Engineer: The target is the tail terminator from Mycobacterium: MTIPILGTPSAYRLTRNYFLAECPARGWPTNFEQRVPDPLPSGRRFWTCELLNTVKPLRFTSSQLLQLRYYDPNGARAEQIAFDAWELWQVMPSFGLVQDVEHAGGPTSQKDPDYPDLERYVITAWVTVVNTNPVITP

The starting nanobody, numbered sequentially like the target, is: EVQLVESGGGLVQTGGSLRLSCTASGSGINLGAMGWYRQVPGTQYELVAGIGINGFTLYEDSVKGRFTISRDNAKNTLYLQMNSLKPEDTGMYYCAGFNKRTRTDSWGQGTQVTVSS

Predicted starting complex, target first:
């Protein structure tokens, strides 16, 4: 017998799957990982997404602060796609587990010093999900 | 600051029903998920039922089928319909809600539910 633990859905994985389902129809790149790809994809356009913080409202939900980043050598295109990406993200389907996507910052241009030839736009949001196996709180 | 106030507790016979209410008040109310918790004598706090913004609900196994959580966002009110009450449901019942403005949980002061055999 093991101690029961919370089944906390990954907001990163849910967000990644959502974007990957939407990207092809929009002509957006489909490289979407937590780290910059090595080698860089052809065209040098890609996404990264990182979990920055987690809080557990009421113990049966998890609110996960995600930073979504878009890299593009073309600045005007990067800006346009970043704004469209926020519009898409805030309407991510609320099927059961995803409760809310709340703006926390961006889209803003924030260059990555390790990639000086690329523009980078950053969007930050709280994604709140329901834990599947809630436990008794103190 | 958001304040949660519970009502509807009381003494009831086994097999009876109660409806708990929890009303939020204050400025800038922006609540996410909400829930009912109880502290049964001799036990720790437990989640009785939770409800999300999108209407997703969950229940502790021992109350499933007997209790129904619901919310009225226009009235900033959370409800718990408790049917087929048993003595083991006796306890202090607390309303809680996630305050999205402050990103902290808000808790009420509790309402006593006592089920006599």
């Amino acid at each position: 017998m093991t101690i029961p633990i919370l089944g906390t859905p990954s907001a990163y994985r849910l967000t990644r799957n959502y974007f990957l389902a939407e990207c092809p129809a929009r002509g957006w790149p489909t490289n979407f990982e937590q780290r910059v790809p090595d080698p860089l994809p052809s065209g040098r356009r890609f996404w990264t997404c990182e979990l920055l913080n987690t809080v557990k409202p009421l113990r049966f939900t998890s609110s996960q602060l995600l930073q979504l980043r878009y890299y593009d050598p073309n600045g005007a295109r990067a800006e346009q796609i970043a704004f469209d990406a926020w519009e898409l993200w805030q309407v991510m389907p609320s099927f059961g587990l995803v409760q809310d996507v709340e703006h926390a910052g961006g889209p803003t241009s924030q260059k990555d010093p390790d990639y000086p030839d690329l523009e980078r736009y950053v969007i930050t949001a709280w994604v709140t999900v329901v834990n599947t196996n809630p436990v008794i709180t103190p | 600051e958001v304040q949660l106030v519970e009502s509807g507790g009381g003494l009831v016979q086994t097999g009876g029903s109660l409806r708990l209410s929890c009303t939020a008040s204050g400025s800038g109310i922006n609540l996410g998920a909400m829930g009912w918790y109880r502290q049964v004598p001799g036990t720790q706090y437990e989640l009785v039922a939770g409800i999300g913004i999108n209407g997703f609900t969950l229940y502790e196994d021992s109350v499933k089928g007997r209790f129904t959580i619901s919310r009225d966002n226009a009235k900033n009110t959370l409800y718990l319909q408790m049917n087929s009450l048993k003595p083991e449901d006796t306890g202090m019942y607390y309303c809680a809600g996630f305050n999205k403005r402050t990103r902290t949980d808000s808790w009420g002061q509790g309402t006593q539910v006592t089920v006599s055999s």

Analyst: All structures and outcomes here are computed predictions, with no laboratory measurement behind them.

Engineer: What does F98V, in the binder's CDR3, do?

Analyst: It is predicted to destabilize the complex severely. F98 rests against target P57, and with valine no reliable pose emerges. Aromatic rings pair well with proline, and valine may be too short to substitute.

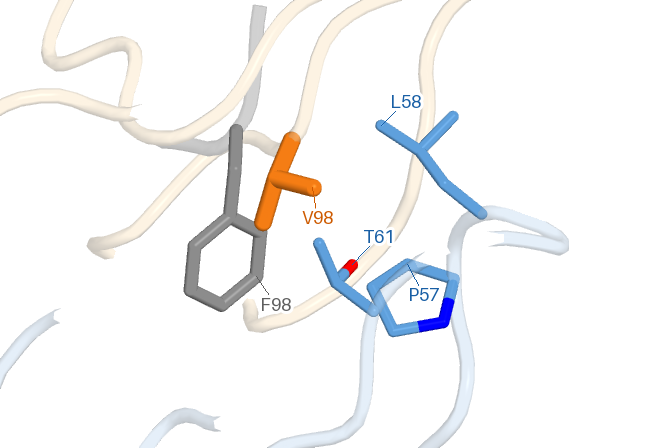
Binder edit F98V beside target P57, L58 and T61, with the old side chain gray, the new one orange and target residues blue. These views use one predicted model apiece and draw its polar contacts as dashes; the text goes by what most predictions agree on, which may be fewer bonds.

Engineer: How about N54S/F56V/F98L/D105A, across CDR2 and CDR3?

Analyst: The modelled interaction gets much weaker, with no dependable pose. In the parent, N54 hydrogen-bonds to target Q99, F56 lies against target G96 and V130, and F98 and D105 meet the target's P57–L58 loop. All four side chains shrink together, so none can be singled out.

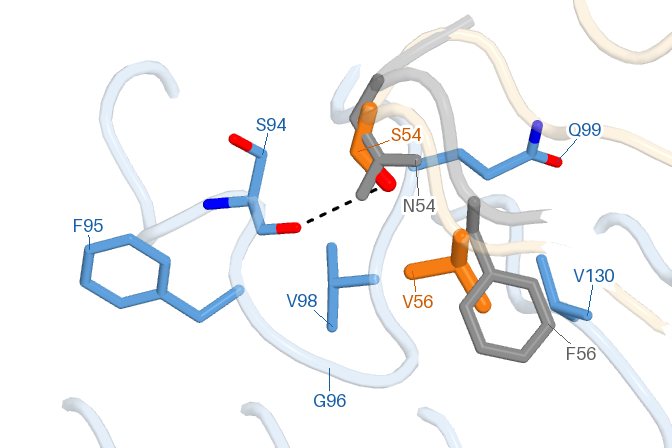
Binder edits N54S/F56V near target G96, Q99 and V130.

Engineer: And G35L/N54S/G97V/K100L, spanning all three CDRs?

Analyst: The predicted effect is negative. The binder docks differently, with its new L35 against target F60 and V130 and V97 grazing F60. Binder position 54 loses its hydrogen bond to target Q99, and position 100 its salt bridge to target D100. The new hydrophobic contacts apparently fail to compensate.

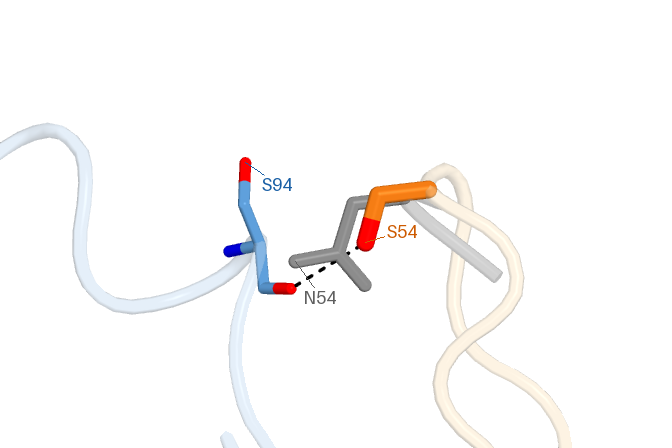
Binder edit N54S near target S94, with the old binder laid onto the new pose.

Engineer: What happens with A33V/G35P/F56S/D105F?

Analyst: That is predicted to be highly damaging, and the placement becomes uncertain. The parent's A33 sits against target F60, with G35 close by. Proline could distort the binder's strand, while the edits at 56 and 105 remove an aromatic contact and a hydrogen-bonding group. Their shares are unknown.

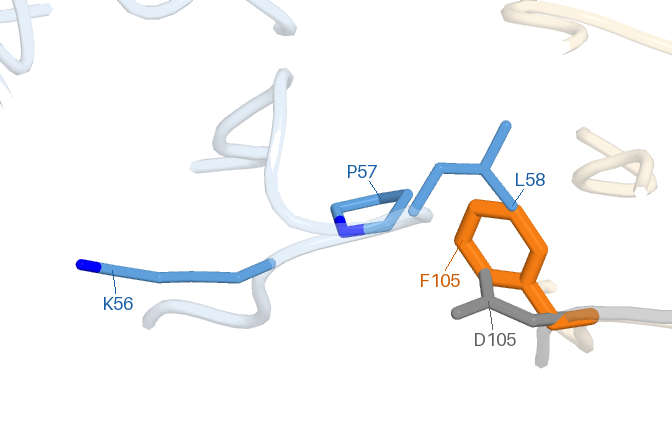
Binder edit D105F near target K56, P57 and L58, with the variant laid onto the parent's pose.

Engineer: Next is A96G/G97S/R103N/D105P, all in CDR3.

Analyst: It is predicted to weaken binding greatly, leaving no trustworthy pose. Binder A96 and G97 only brush target L58, but R103 reaches target S63, E102 and W126, and D105 hydrogen-bonds to target L58's backbone. Losing those charged side chains or reshaping the loop could be responsible.

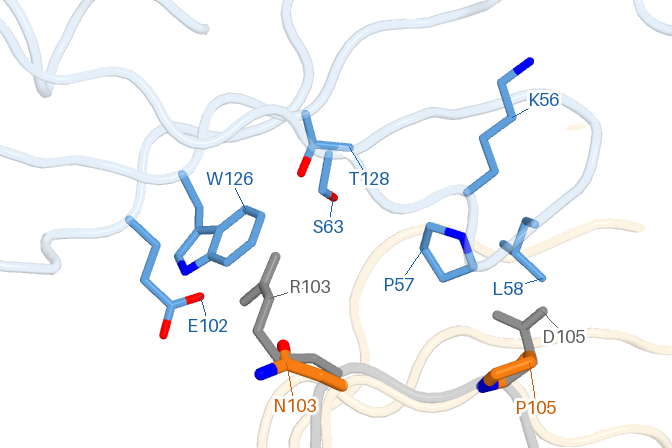
Binder edits R103N/D105P near target P57, L58, E102 and W126.

Engineer: What about L58G, at the binder's own L58 in CDR2?

Analyst: It is predicted to be tolerated, with essentially no change, and the parent is kept. This leucine only skims target F60, V130 and N131, so it seems to contribute little here. Glycine makes no lasting contact, while binder N54 gains packing against target Q99.

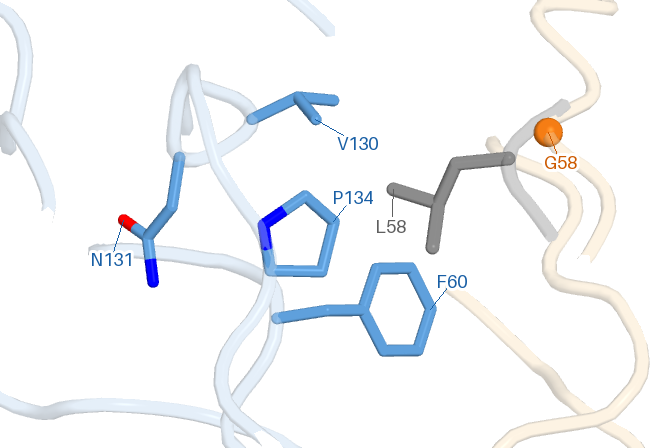
Binder edit L58G near target F60, V130 and N131.

Engineer: And L58Y at the same binder position?

Analyst: The modelled interaction gets weaker. Tyrosine reaches target T132, but the pose shifts, and binder D105 loses its contact with target P57 and its hydrogen bond to target L58's backbone. The ring seems to fit only at the expense of distant contacts.

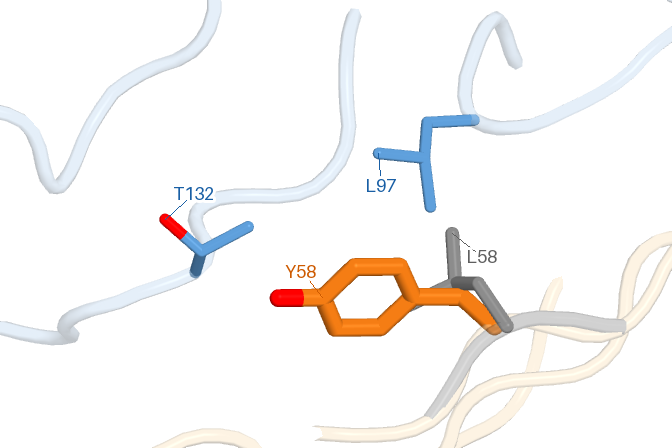
Binder edit L58Y near target L97 and T132, with the old binder laid onto the new pose.

Engineer: How does D105Y fare in CDR3?

Analyst: The predicted effect is strongly negative, and no convincing pose remains. The binder's aspartate nestles against target P57 and L58, and its compact carboxylate suits a hydrogen bond to that loop's backbone. Tyrosine probably cannot reproduce this geometry.

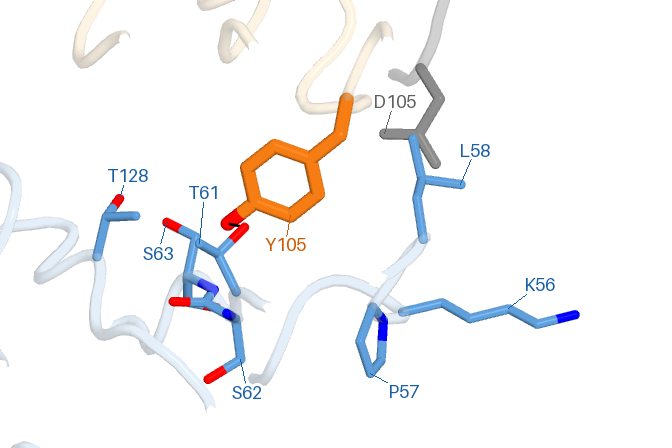
Binder edit D105Y near target K56, P57 and L58.

Engineer: What does R103K do in that same binder loop?

Analyst: It is predicted to destabilize the complex. Lysine keeps the salt bridge to target E102 and the packing against W126, but loses the hydrogen bond to S63. Binder K100 also stops packing against target E102. Charge alone seems insufficient, and arginine's broad, flat tip may fit better.

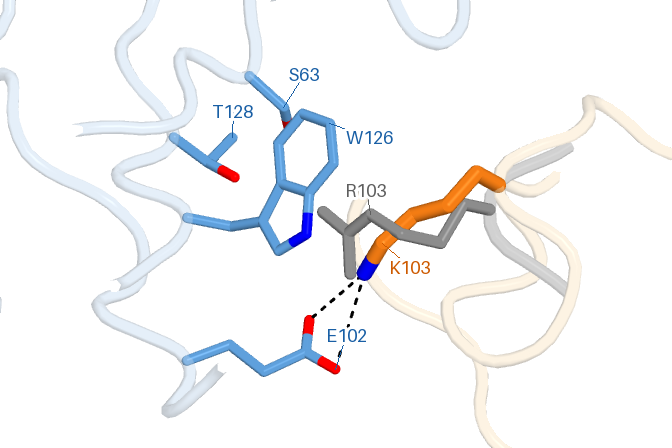
Binder edit R103K near target S63, E102 and W126.

Engineer: What about G35L alone, in CDR1?

Analyst: It is predicted to weaken binding sharply, with no reliable pose. Binder G35 lies just beside target L58 and F60, probably leaving little room for a side chain. That would also fit the different docking when leucine appears here alongside other edits.

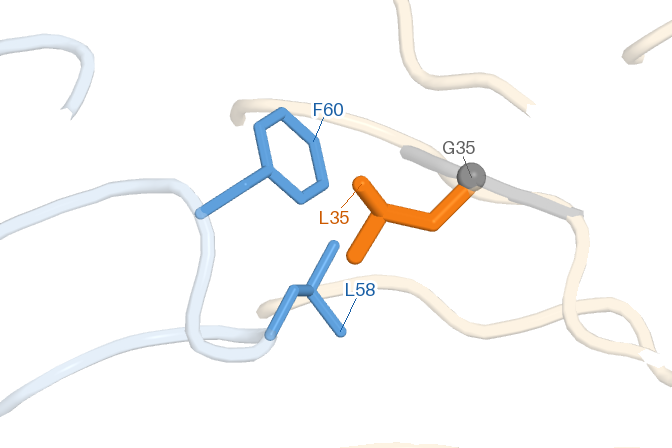
Binder edit G35L near target L58 and F60, with the variant laid onto the parent's pose.

Engineer: And G97W, in CDR3?

Analyst: The modelled interaction gets far weaker, and the pose is unresolved. Binder G97 makes only glancing contact with target L58. Tryptophan may crowd that residue or disturb the binder's loop, though the contacts cannot say which.

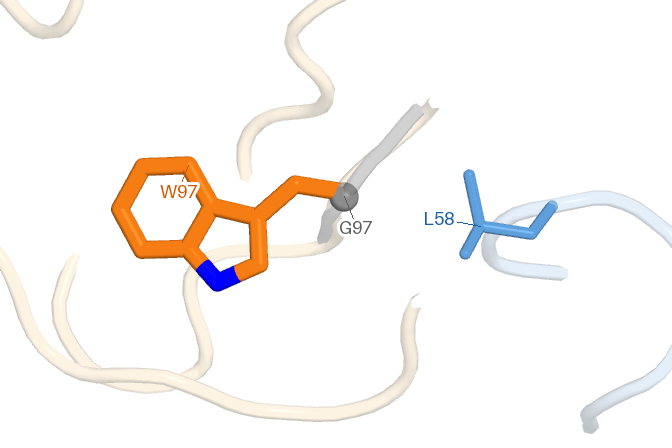
Binder edit G97W near target L58, with the variant laid onto the parent's pose.

Engineer: What comes of A33M/I53L/L58Y/D105F?

Analyst: The set is predicted to be very damaging, with no credible placement. The parent's A33 meets target F60, and its I53 meets target Q99 and D100. Binder L58Y is unfavorable alone, and D105F resembles D105Y, so this says little about the edits at 33 and 53.

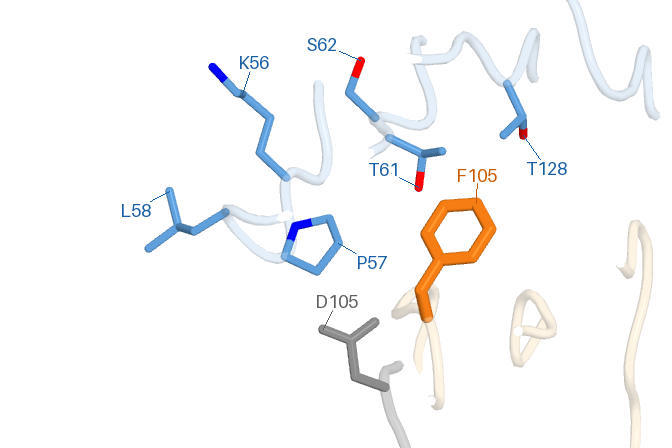
Binder edit D105F near target K56, P57 and L58.

Engineer: How about F56N, in CDR2?

Analyst: The predicted effect is negative. The binder's phenylalanine covers target G96 and V130, whereas asparagine only grazes G96, V98 and Q99. Glycine leaves the target's backbone exposed, which likely suits a flat ring better than a small polar group.

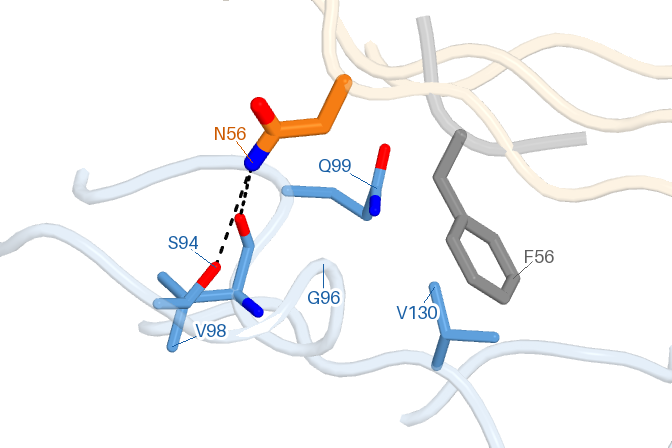
Binder edit F56N near target G96, V98, Q99 and V130.

Engineer: And R103Y, back in CDR3?

Analyst: It is predicted to weaken binding. Tyrosine packs against target W126 and hydrogen-bonds to it, but gives up arginine's bonds to target E102 and S63. Together with the lysine result, this suggests the site favors both a positive charge and a flat group.

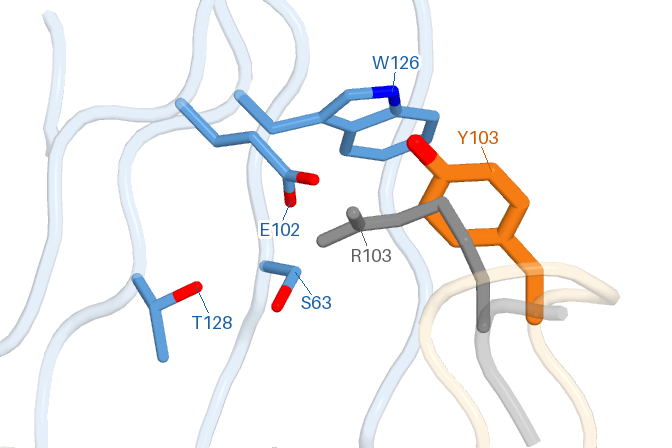
Binder edit R103Y near target S63, E102 and W126.

Engineer: What does A33V/T57A/N99D/K100R do?

Analyst: It is predicted to stabilize the complex, and it becomes the parent. Binder V33 extends alanine's contact with target F60 to L58 and T61. Binder R100 forms salt bridges with both target D100 and E102, where lysine bridges only D100. Binder positions 57 and 99 make no steady contact before or after.

Elsewhere, binder G52 gains a backbone hydrogen bond to target Q99, and binder L58 settles against target V130 as F56 leaves it. Binder R103 loses its bond to target S63, so that bond appears dispensable. Fuller packing and better charge pairing are plausible causes, but no edit is isolated.

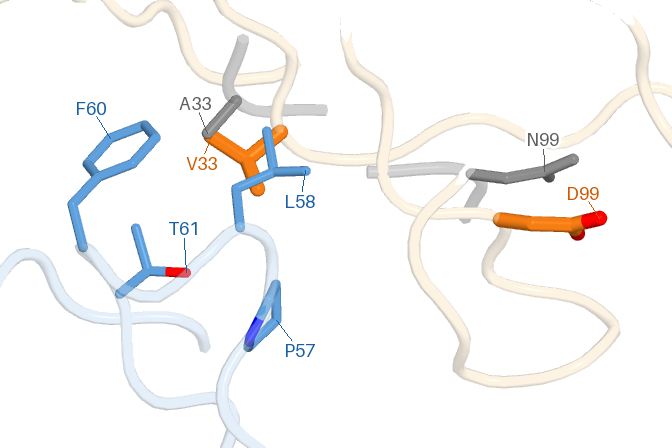
Binder edits A33V/N99D near target P57, L58, F60 and T61.

Engineer: From that parent, what about V33I/I51P/G52W/R103K?

Analyst: The modelled interaction gets drastically weaker, with no dependable pose. Binder V33 is already surrounded by target L58, F60 and T61, while I51 and G52 lie beside target Q99. Added bulk or a proline could disrupt that fit, and R103K is unfavorable in the earlier parent. The cause cannot be separated.

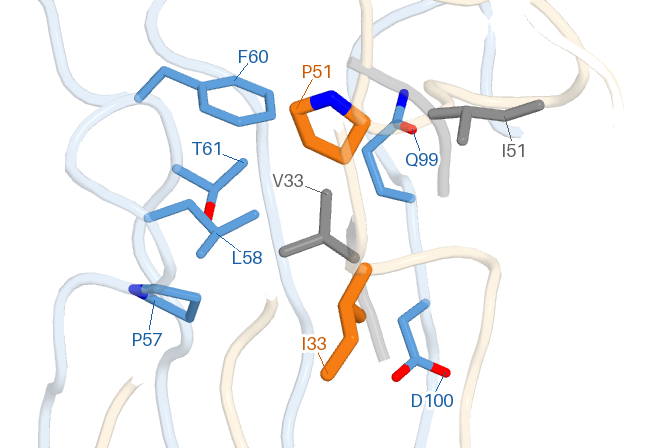
Binder edits V33I/I51P near target L58, F60, T61 and Q99, with the variant laid onto the parent's pose.

Engineer: And L58I, in the binder's CDR2?

Analyst: It is predicted to be advantageous and is carried forward. Isoleucine packs against target F60 and V130 just as leucine does in the parent, so the contact changes lie elsewhere. Binder N54 and F56 gain backbone hydrogen bonds to target Q99, and F56 adds contact with target L97. Binder V33 loses target T61, and G52 loses its bond to target Q99. Isoleucine favors strand conformations and may position CDR2 better, without tyrosine's bulk.

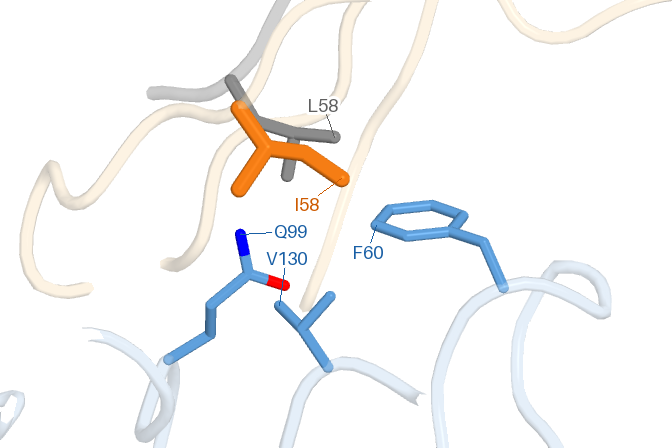
Binder edit L58I near target F60, Q99 and V130.

Engineer: Which design comes out best overall?

Analyst: The one carrying A33V/T57A/L58I/N99D/K100R, with a confidently modelled interface and much stronger predicted binding than the start: EVQLVESGGGLVQTGGSLRLSCTASGSGINLGVMGWYRQVPGTQYELVAGIGINGFAIYEDSVKGRFTISRDNAKNTLYLQMNSLKPEDTGMYYCAGFDRRTRTDSWGQGTQVTVSS

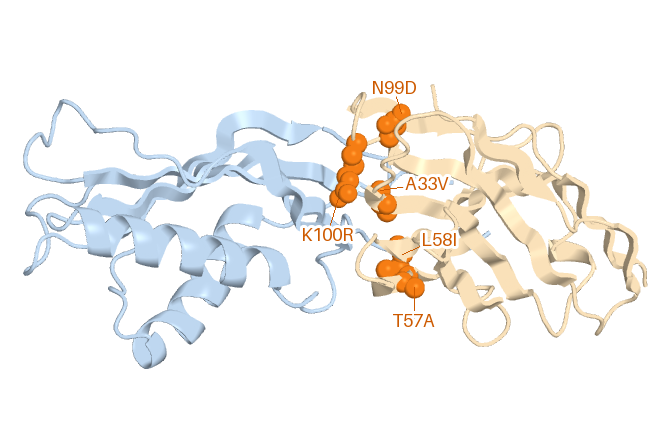
The whole final complex, with the target pale blue, the binder pale orange and side chains that differ from the start as orange spheres.

Engineer: So what does this target want from a binder?

Analyst: At the target's P57–F60 loop, the predictions favor an aromatic ring at binder 98 against P57, and a compact aspartate at binder 105 bonding to target L58's backbone. Binder V33 and I58 supply modest, branched hydrophobic packing. Framework Y37 and L47 also hold this loop, though neither is varied.

Along target S94–Q99, they favor a ring at binder 56, with binder I53, N54 and F56 hydrogen-bonding to target Q99. Target D100, E102 and W126 suit positive side chains: arginine at binder 103 and, less certainly, at 100.

They disfavor bulk at binder glycines 35 and 97, tyrosine at binder 58 or 105, smaller replacements for binder F56 and F98, and lysine or tyrosine in place of binder R103.